Scientist: The starting design is an 84-residue minibinder against an ArsR family transcriptional regulator from Actinomycetes.

Target: MTKLQRPPAPHPAESVECCPAQNSNDSGRSSTDFEGLAAGLKAIADPTRLKILDIVATAPRSEVCVCDLPEPLGLTQPTVSHHLKVLVEAGLLRREKRGVWAYFSLVPAALGDLVASIPAADAPARFSVTQSGVSR

Starting binder: SKKEERYKQAIEIAEELGLKYKLDPEKNDDGVAIVILKLPKSNAYELIVEVYEDKFDLIEFDGDILSDYEEYNREDAKEKIKSL

Modelled complex:
């Protein structure tokens, strides 16, 4: 396998330290990689990739075979495979081969950690339950 | 557009090699162009070509089984496709 490898790792943004009332996680901000954070956010800033994450999260055993995704998404297999690759490279999905089949599952805590890294994560009102940005 | 140019790159390779091809027209925000090539020696196998700004990913697909990705520059991608 000669993938283009990992994208720049999505690291917590240094900007969370700008939130004065919050001291629960100040240790993770010493060297923020905005390139990695942006790459991670770009990976989820796509309606299809959000739907893939939802399908995986709600599937039995929280995993899906690659072959089961084109139909509920209404997409071709090549397009689904591209989206899965983007999510794996972003560290949000884990790919496992079982025999000839590729299975995908959520990387524990990865999406939550990405969302927690967004600057101004405790800004009022306009950010509902997620800090991953509104794509509407 | 960059995506149209990326489609053209894969189409040029397919036409130079005499291969039938199909564009994957699905919308994506990543700007990748996805083209499916028919391999002349195997009716059951297709080659998925993903064209990025500076690389090509080649993936063999038989309808149920998806190979791991293989990354190439343009010249090496053409030679690999020709060898299949």
């Amino acid at each position: 396998m000669t993938k283009l490898q990992r994208p720049p790792a999505p690291h917590p943004a240094e900007s969370v330290e700008c939130c004065p009332a919050q001291n629960s996680n100040d240790s993770g901000r010493s060297s923020t990689d905005f390139e990695g954070l942006a790459a991670g956010l770009k990976a989820i800033a796509d309606p299809t990739r959000l739907k893939i994450l939802d399908i995986v999260a709600t599937a039995p055993r929280s995993e899906v075979c690659v072959c089961d995704l084109p139909e509920p998404l209404g997409l071709t297999q090549p397009t689904v495979s591209h989206h899965l690759k983007v999510l794996v490279e972003a560290g949000l999905l884990r790919r496992e081969k079982r025999g000839v089949w590729a299975y995908f599952s959520l990387v524990p805590a990865a999406l939550g950690d990405l969302v927690a890294s967004i600057p101004a994560a405790d800004a009022p009102a306009r950010f509902s339950v997620t800090q991953s940005g509104v794509s509407r | 557009s960059k995506k149209e140019e990326r489609y053209k790159q894969a189409i040029e390779i397919a036409e130079e090699l005499g291969l039938k091809y199909k564009l994957d027209p699905e919308k994506n925000d990543d700007g990748v162009a996805i083209v499916i090539l028919k391999l002349p020696k195997s009716n059951a196998y297709e080659l998925i070509v993903e064209v990025y700004e500076d690389k090509f990913d080649l993936i063999e697909f038989d309808g149920d089984i998806l190979s791991d990705y293989e990354e190439y520059n343009r010249e090496d991608a053409k030679e690999k496709i020709k060898s299949l």

How does it sit?

Colleague: All structures and outcomes here are computed, not measured. The binder's strands and loops lie against the target helix running through Gln77, Pro78, His82 and Lys85. Binder Asp24 and Glu26 meet target Thr76 and Thr79, three isoleucines gather at Pro78, and acidic residues pair with the target's Arg49, Lys85 and Arg95.

Scientist: The first round changes binder isoleucine 48 to tryptophan, on the third strand, where it rests on target Pro78. Is that likely to reinforce the interaction?

Colleague: Yes, likely reinforced, and it becomes the baseline for comparison. Trp48 keeps Pro78 and also reaches target Gln77 and Ser81. The broad ring probably covers helix surface that isoleucine leaves open.

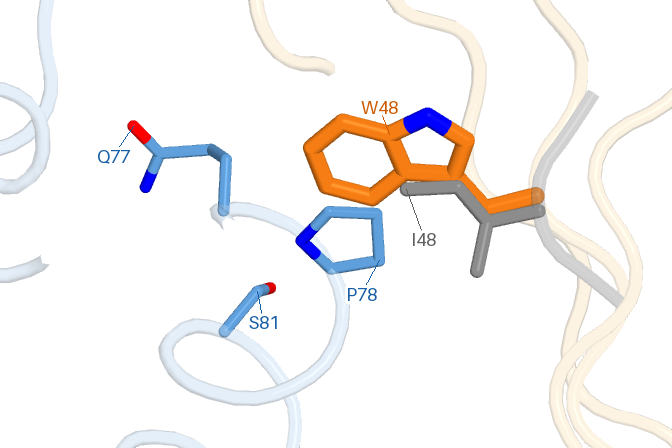
Isoleucine 48 to tryptophan beside target Gln77, Pro78 and Ser81, with the old side chain gray, the new orange and target residues blue. Each close-up shows one of several predicted models, with close polar atoms joined by dashes; a bond that most other predictions lack is treated as absent in the text.

Scientist: Next come aspartate 29 to lysine, isoleucine 34 to leucine and glycine 63 to isoleucine. The aspartate is near the target's like-charged Asp46, the isoleucine contacts Pro78, and the glycine grazes Trp101. Is predicted binding worse than the baseline's?

Colleague: Yes, much worse, with no reliable placement on the target. Lysine might relieve repulsion from Asp46, but target Arg49 is also nearby, and replacing glycine could strain its loop. The mutations' effects can't be separated.

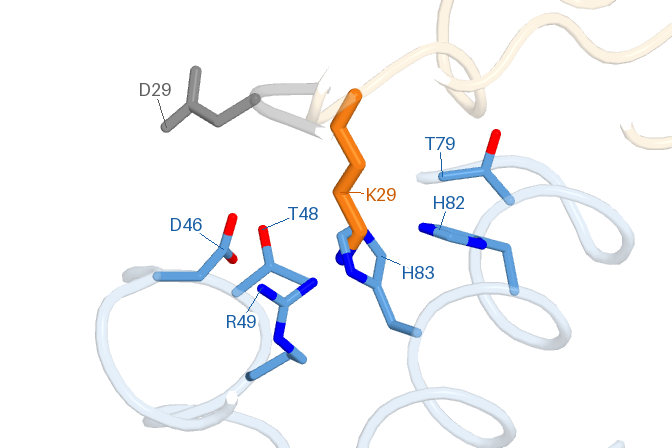
Aspartate 29 to lysine, laid onto the earlier pose near target Asp46, Arg49 and His82.

Scientist: Would glutamate 50 to aspartate with isoleucine 65 to alanine make the binder better? The glutamate forms a salt bridge with target Lys85, and the isoleucine now only brushes Lys97.

Colleague: Probably, yes, and both carry forward. Asp50 keeps the bridge, while Ala65 settles against target Val100. A smaller side chain may let that loop fit closer, though either mutation could be responsible.

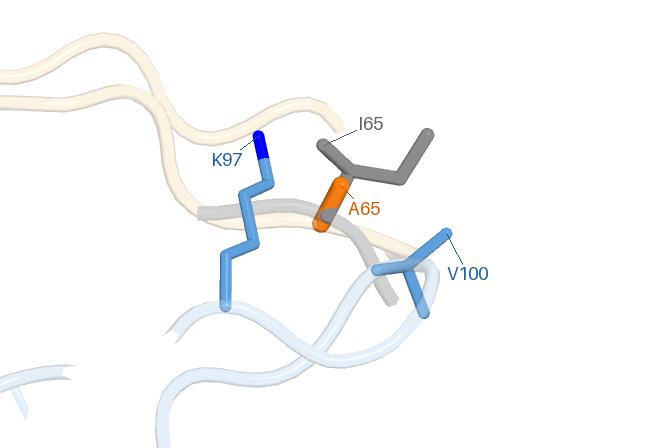
Isoleucine 65 to alanine, with target Lys97 and Val100.

Scientist: Would tryptophan 48 to leucine, replacing the ring on target Gln77, Pro78 and Ser81, give a stronger or weaker candidate?

Colleague: Far weaker, it seems, and the prediction finds no convincing pose. As the only mutation, it suggests that greasiness isn't enough here and that the ring's size and shape matter.

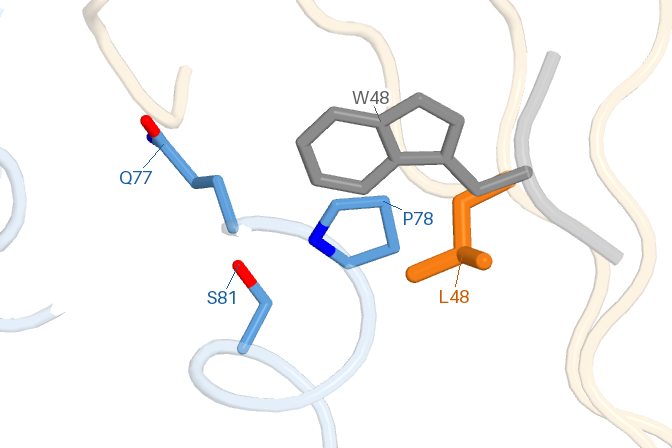
Tryptophan 48 to leucine, with target Gln77, Pro78 and Ser81.

Scientist: Consider isoleucine 34 to methionine, aspartate 64 to glutamate and leucine 66 to proline. The originals respectively touch target Pro78, skim Val100 and Trp101, and lean on Val66. Is the set neutral for binding?

Colleague: No, it's predicted to be detrimental, so the baseline stays. Met34 trades Pro78 for target Thr79 and His82, Glu64 meets Trp101, and Pro66 makes only glancing contact. Lost packing at Pro78 and Val66, or a stiffer loop, may outweigh the gains.

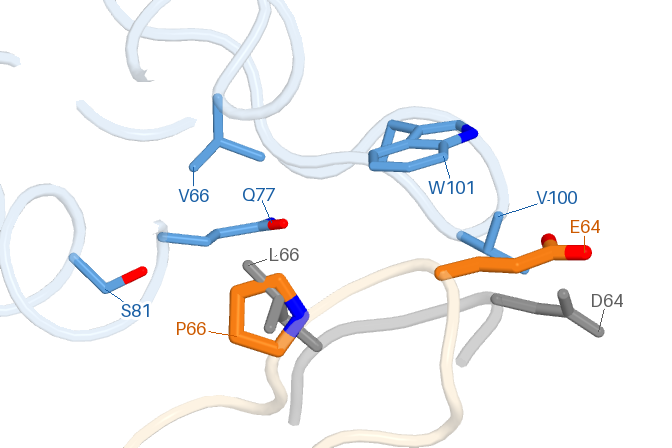
Leucine 66 to proline and aspartate 64 to glutamate, overlaid in the new pose near target Val66 and Trp101.

Scientist: Is the interaction likely to be reinforced by aspartate 24 to serine with tryptophan 48 to phenylalanine? The aspartate, on the first strand, hydrogen-bonds to target Thr76 and Thr79; the tryptophan spans Gln77, Pro78 and Ser81.

Colleague: No, likely badly undermined. Ser24 hardly reaches the threonines, although binder Glu26 picks up bonds to them. Phe48 misses Ser81, and binder Tyr52 lets go of target His82. Both replacements may be too small.

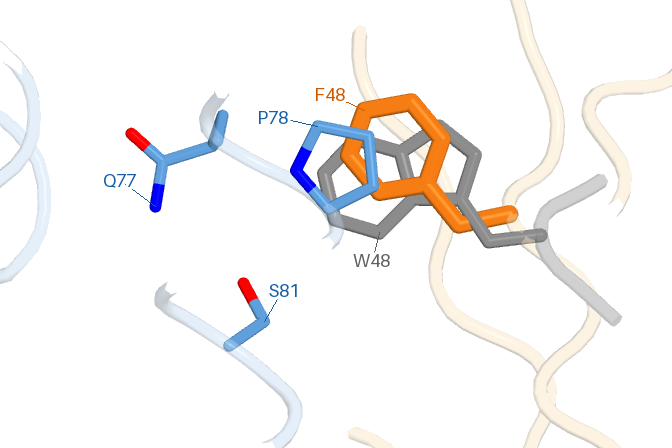
Tryptophan 48 to phenylalanine, with target Gln77, Pro78 and Ser81.

Scientist: What about asparagine 28 to glycine and aspartate 57 to arginine? The asparagine grazes target His83, and the aspartate pairs with Lys85, near Glu89. Does the variant compute as worse?

Colleague: Yes, far worse, with no dependable pose. Arginine facing Lys85 could turn attraction into repulsion, and glycine might also loosen its loop.

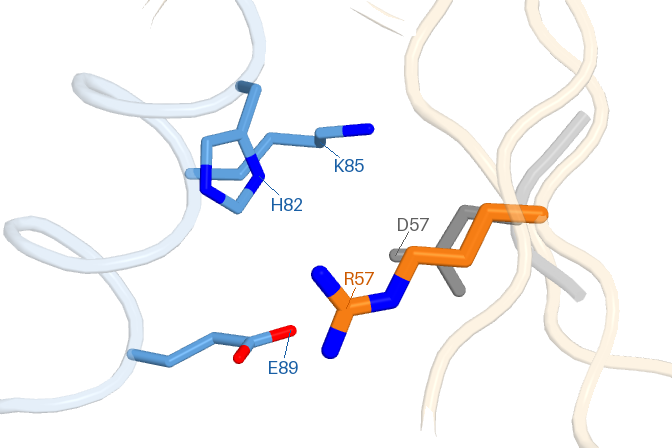
Aspartate 57 to arginine, laid onto the earlier pose near target His82, Lys85 and Glu89.

Scientist: Would asparagine 28 to serine, isoleucine 59 to valine and aspartate 64 to asparagine improve the binder? The originals lightly touch target His83, Lys85, and the Val100 and Trp101 pair, respectively.

Colleague: Probably not; it looks much worse, and the modelled placement becomes uncertain. Such faint contacts don't explain that. Asn28 is replaced in the previous round too, but never alone.

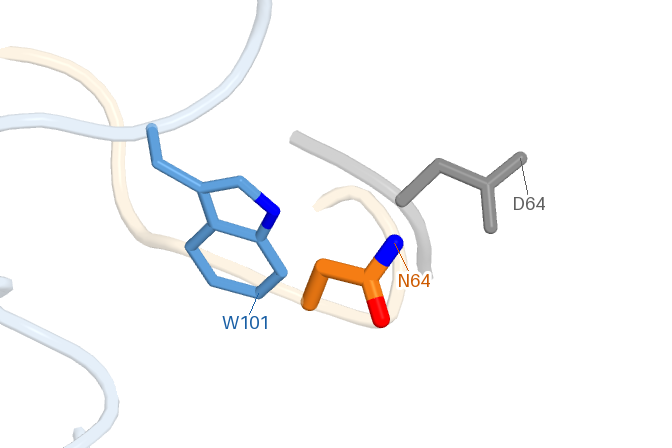
Aspartate 64 to asparagine, laid onto the earlier pose beside target Trp101.

Scientist: Now take lysine 8 to asparagine, proline 25 to glutamate and aspartate 64 to glycine. Only the aspartate has any steady contact, skimming target Val100 and Trp101. Stronger candidate or weaker?

Colleague: Stronger, it seems, and all three join the baseline. The contacts don't show why: Asn8 and Glu25 stay clear of the target, Gly64 still only skims it, and binder Asp50 loses its bridge to Lys85. Glycine might let the loop relax.

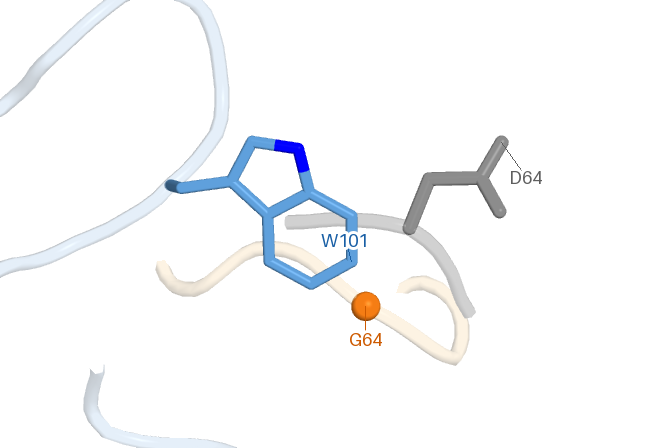
Aspartate 64 to glycine, overlaid in the new pose beside target Trp101.

Scientist: Is glutamate 26 to valine with isoleucine 34 to leucine neutral? The glutamate lies against target Leu75, Thr76 and Thr79, bonding to Thr76's backbone, and the isoleucine contacts Pro78.

Colleague: No, it's computed to be detrimental. Leu34 keeps Pro78, but the pose shifts and Val26 lands on target His82. Binder Asp29 takes over Asp30's bonds to target Arg49 and His82. Valine's side chain can't hydrogen-bond, which plausibly unmoors the loop.

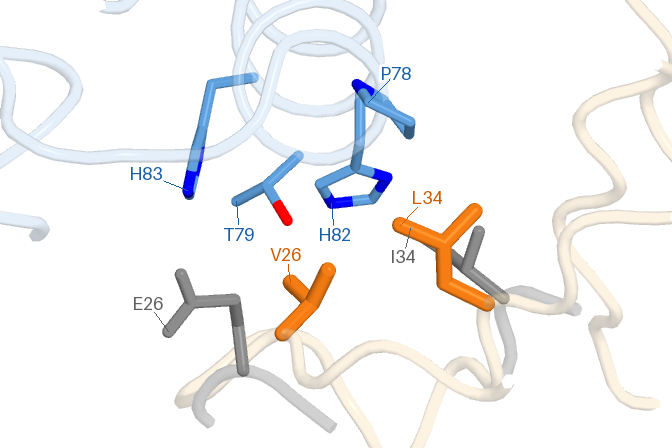
Glutamate 26 to valine and isoleucine 34 to leucine, overlaid in the new pose near target Pro78, Thr79 and His82.

Scientist: Binder Val32 rests on target His82, and Asp50 brushes it. Are valine 32 to alanine and aspartate 50 to lysine likely to reinforce the interaction?

Colleague: No, likely severely undermined, and no clear pose emerges. Alanine would cover less of His82, and lysine would bring positive charge near target Lys85. Either could hurt.

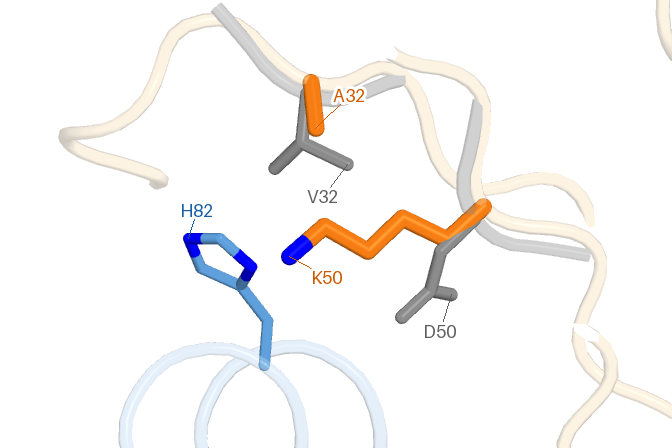
Aspartate 50 to lysine and valine 32 to alanine, laid onto the earlier pose around target His82.

Scientist: Then there are lysine 27 to leucine, isoleucine 36 to threonine and aspartate 68 to glutamate. The lysine has no steady partner, the isoleucine sits on target Pro78, and the aspartate bridges to Arg95. Is predicted binding worse?

Colleague: Yes, by a wide margin. Glu68 keeps the bridge and Leu27 stays clear, but Thr36 scarcely touches Pro78. Binder Glu26 and Tyr52 also lose their bonds to target Thr76 and His82. Thinner nonpolar cover over Pro78 is a plausible cause.

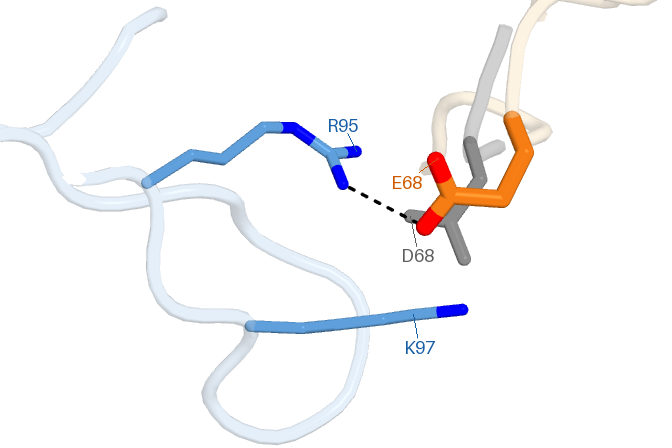
Aspartate 68 to glutamate, with target Arg95 and Lys97.

Scientist: Would aspartate 24 to threonine and tyrosine 69 to glutamate make it better? The aspartate holds target Thr76 and Thr79, and the tyrosine lies along Lys85.

Colleague: Probably not; it looks far worse, without a trustworthy pose. Threonine may be a poor substitute for the carboxylate, and glutamate lacks the ring that cushions the lysine. Neither is tested alone.

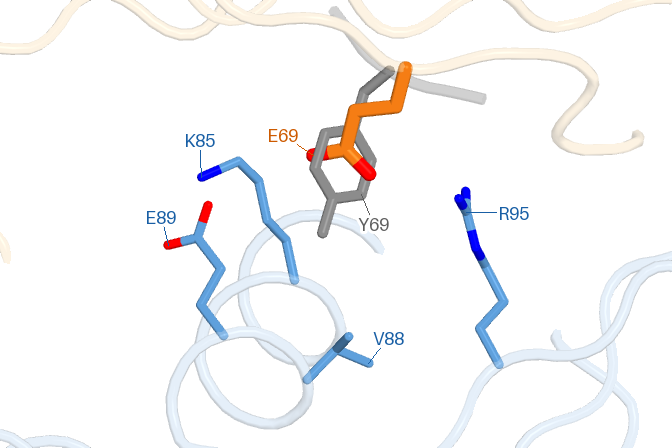
Tyrosine 69 to glutamate, with target Lys85, Val88, Glu89 and Arg95.

Scientist: How about tyrosine 52 to glutamate, lysine 55 to histidine and glycine 64 to leucine? The tyrosine bonds to and presses on target His82, the lysine is near Lys85, and the glycine skims Val100 and Trp101. Stronger or weaker?

Colleague: Much weaker, the prediction suggests. Glu52 bridges to Lys85, His55 has no steady contact, and Leu64 packs against Val100 and Trp101. But the tyrosine's hold on His82 goes, as does binder Leu66's backbone bond to target Arg95, and those may matter more.

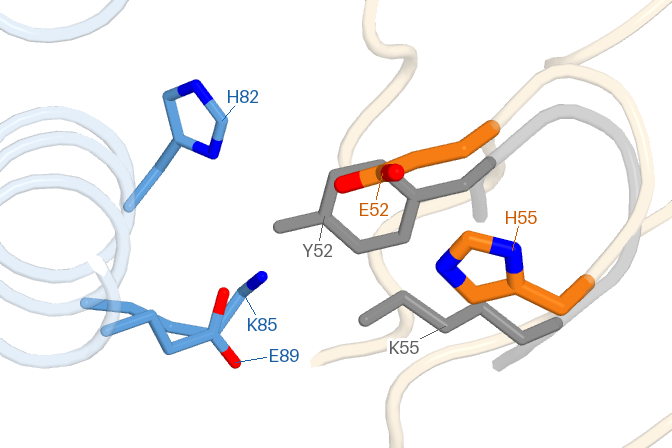
Tyrosine 52 to glutamate and lysine 55 to histidine, with target His82, Lys85 and Glu89.

Scientist: Are isoleucine 59 to alanine, leucine 66 to glutamate and aspartate 68 to glutamate neutral together? The isoleucine has no lasting contact, the leucine touches target Val66 and bonds through its backbone to Arg95, and the aspartate pairs with Arg95.

Colleague: No, they're predicted to be beneficial, and all enter the baseline. The pose shifts: Glu66 hydrogen-bonds to target Ser81, both links to Arg95 persist, and Ala59 stays clear. Binder Gly64's backbone bonds to target Gln77, and Asp50 regains Lys85. The added polar contacts may explain it, though no mutation earns sole credit.

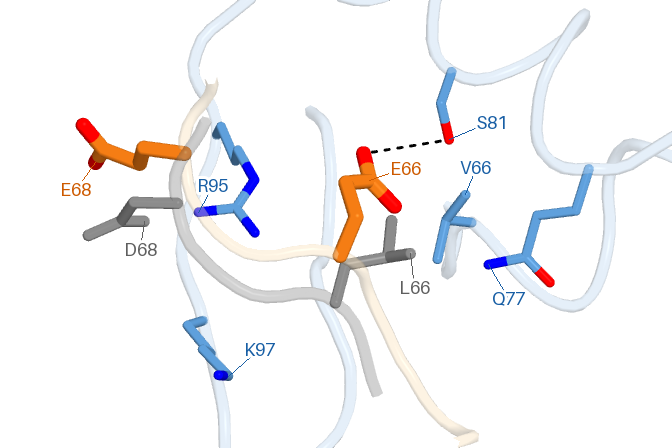
Leucine 66 to glutamate and aspartate 68 to glutamate, with target Val66, Gln77, Ser81 and Arg95.

Scientist: Is aspartate 57 to arginine alone likely to reinforce the interaction? The aspartate still pairs with target Lys85 while sitting near Glu89.

Colleague: No, likely undermined. Arg57 bridges to Glu89 but crowds Lys85 with positive charge, and binder Asp50 and Tyr52 lose their bonds to that lysine. Satisfying Lys85 seems more valuable, which also fits the earlier arginine variant.

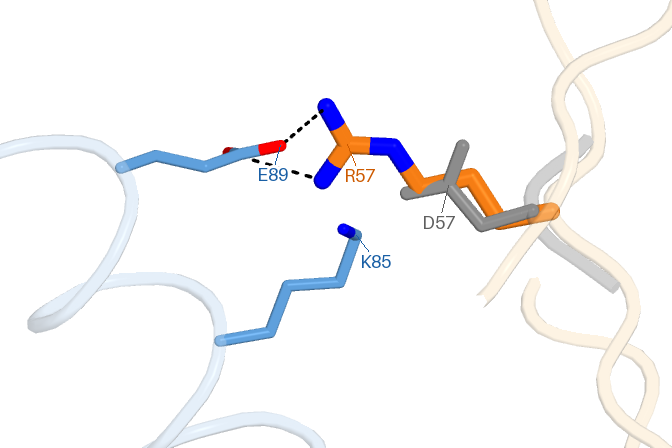
Aspartate 57 to arginine, with target Lys85 and Glu89.

Scientist: Take aspartate 24 to glutamine, glutamate 26 to glutamine and lysine 55 to asparagine. The acids hold the target's Thr76 and Thr79 patch, and the lysine grazes Glu89. Is this expected to bind worse?

Colleague: Yes, far worse. Gln24 bonds only to Thr76, Gln26 just brushes Thr79, and Asn55 has no steady contact. Binder Ile34 also leaves Pro78. Charged carboxylates probably accept hydrogen bonds here better than amides do.

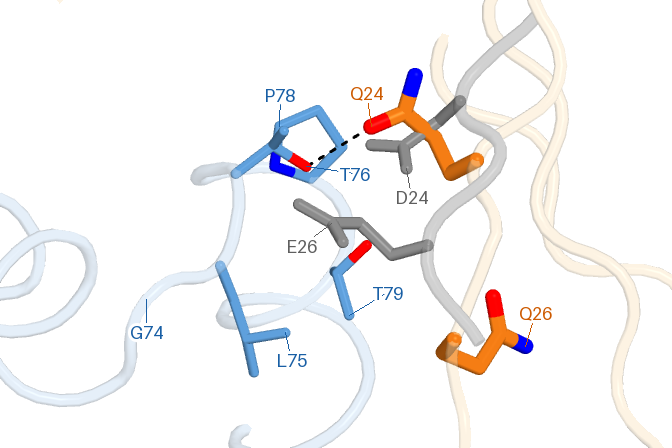
Glutamate 26 to glutamine and aspartate 24 to glutamine, with target Leu75, Thr76 and Thr79.

Scientist: Which design comes out best overall?

Colleague: The baseline carrying Asn8, Glu25, Trp48, Asp50, Ala59, Gly64, Ala65, Glu66 and Glu68. It is predicted to bind far better than the start, with a confidently modelled interface.

Final binder: SKKEERYNQAIEIAEELGLKYKLDEEKNDDGVAIVILKLPKSNAYELWVDVYEDKFDLAEFDGGAESEYEEYNREDAKEKIKSL

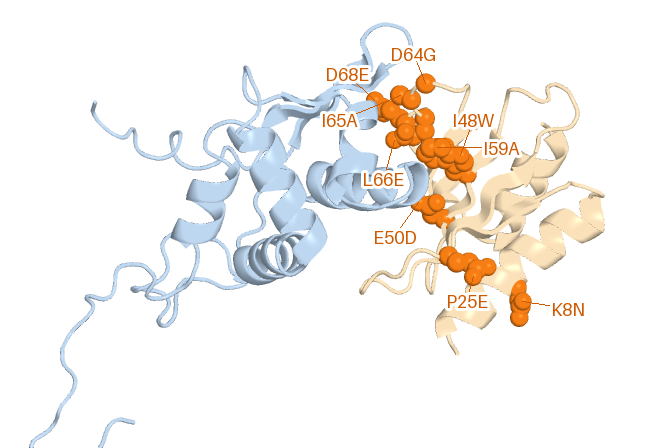
The final complex, with the target pale blue, the binder pale orange and side chains that differ from the start as orange spheres.

Scientist: So what does this target want from a binder?

Colleague: The predictions favor tryptophan at binder position 48, spanning target Gln77, Pro78 and Ser81, with Ile34 and Ile36 also covering Pro78. They favor acids at binder 24 and 26 for the target threonines, at 50 and 57 for Lys85, and at 68 for Arg95. Binder Asp30, Val32 and Tyr52 surround target His82, while Tyr69 lies on Lys85. In the binder's loop, small residues at 64 and 65 accompany a glutamate at 66 that reaches target Ser81.

They disfavor shrinking the tryptophan, removing the acids at 24 and 26, and adding positive charge beside target Lys85. The evidence is clearest at binder positions 48 and 57, which are mutated alone; the rest is inferred from contacts and combined mutations.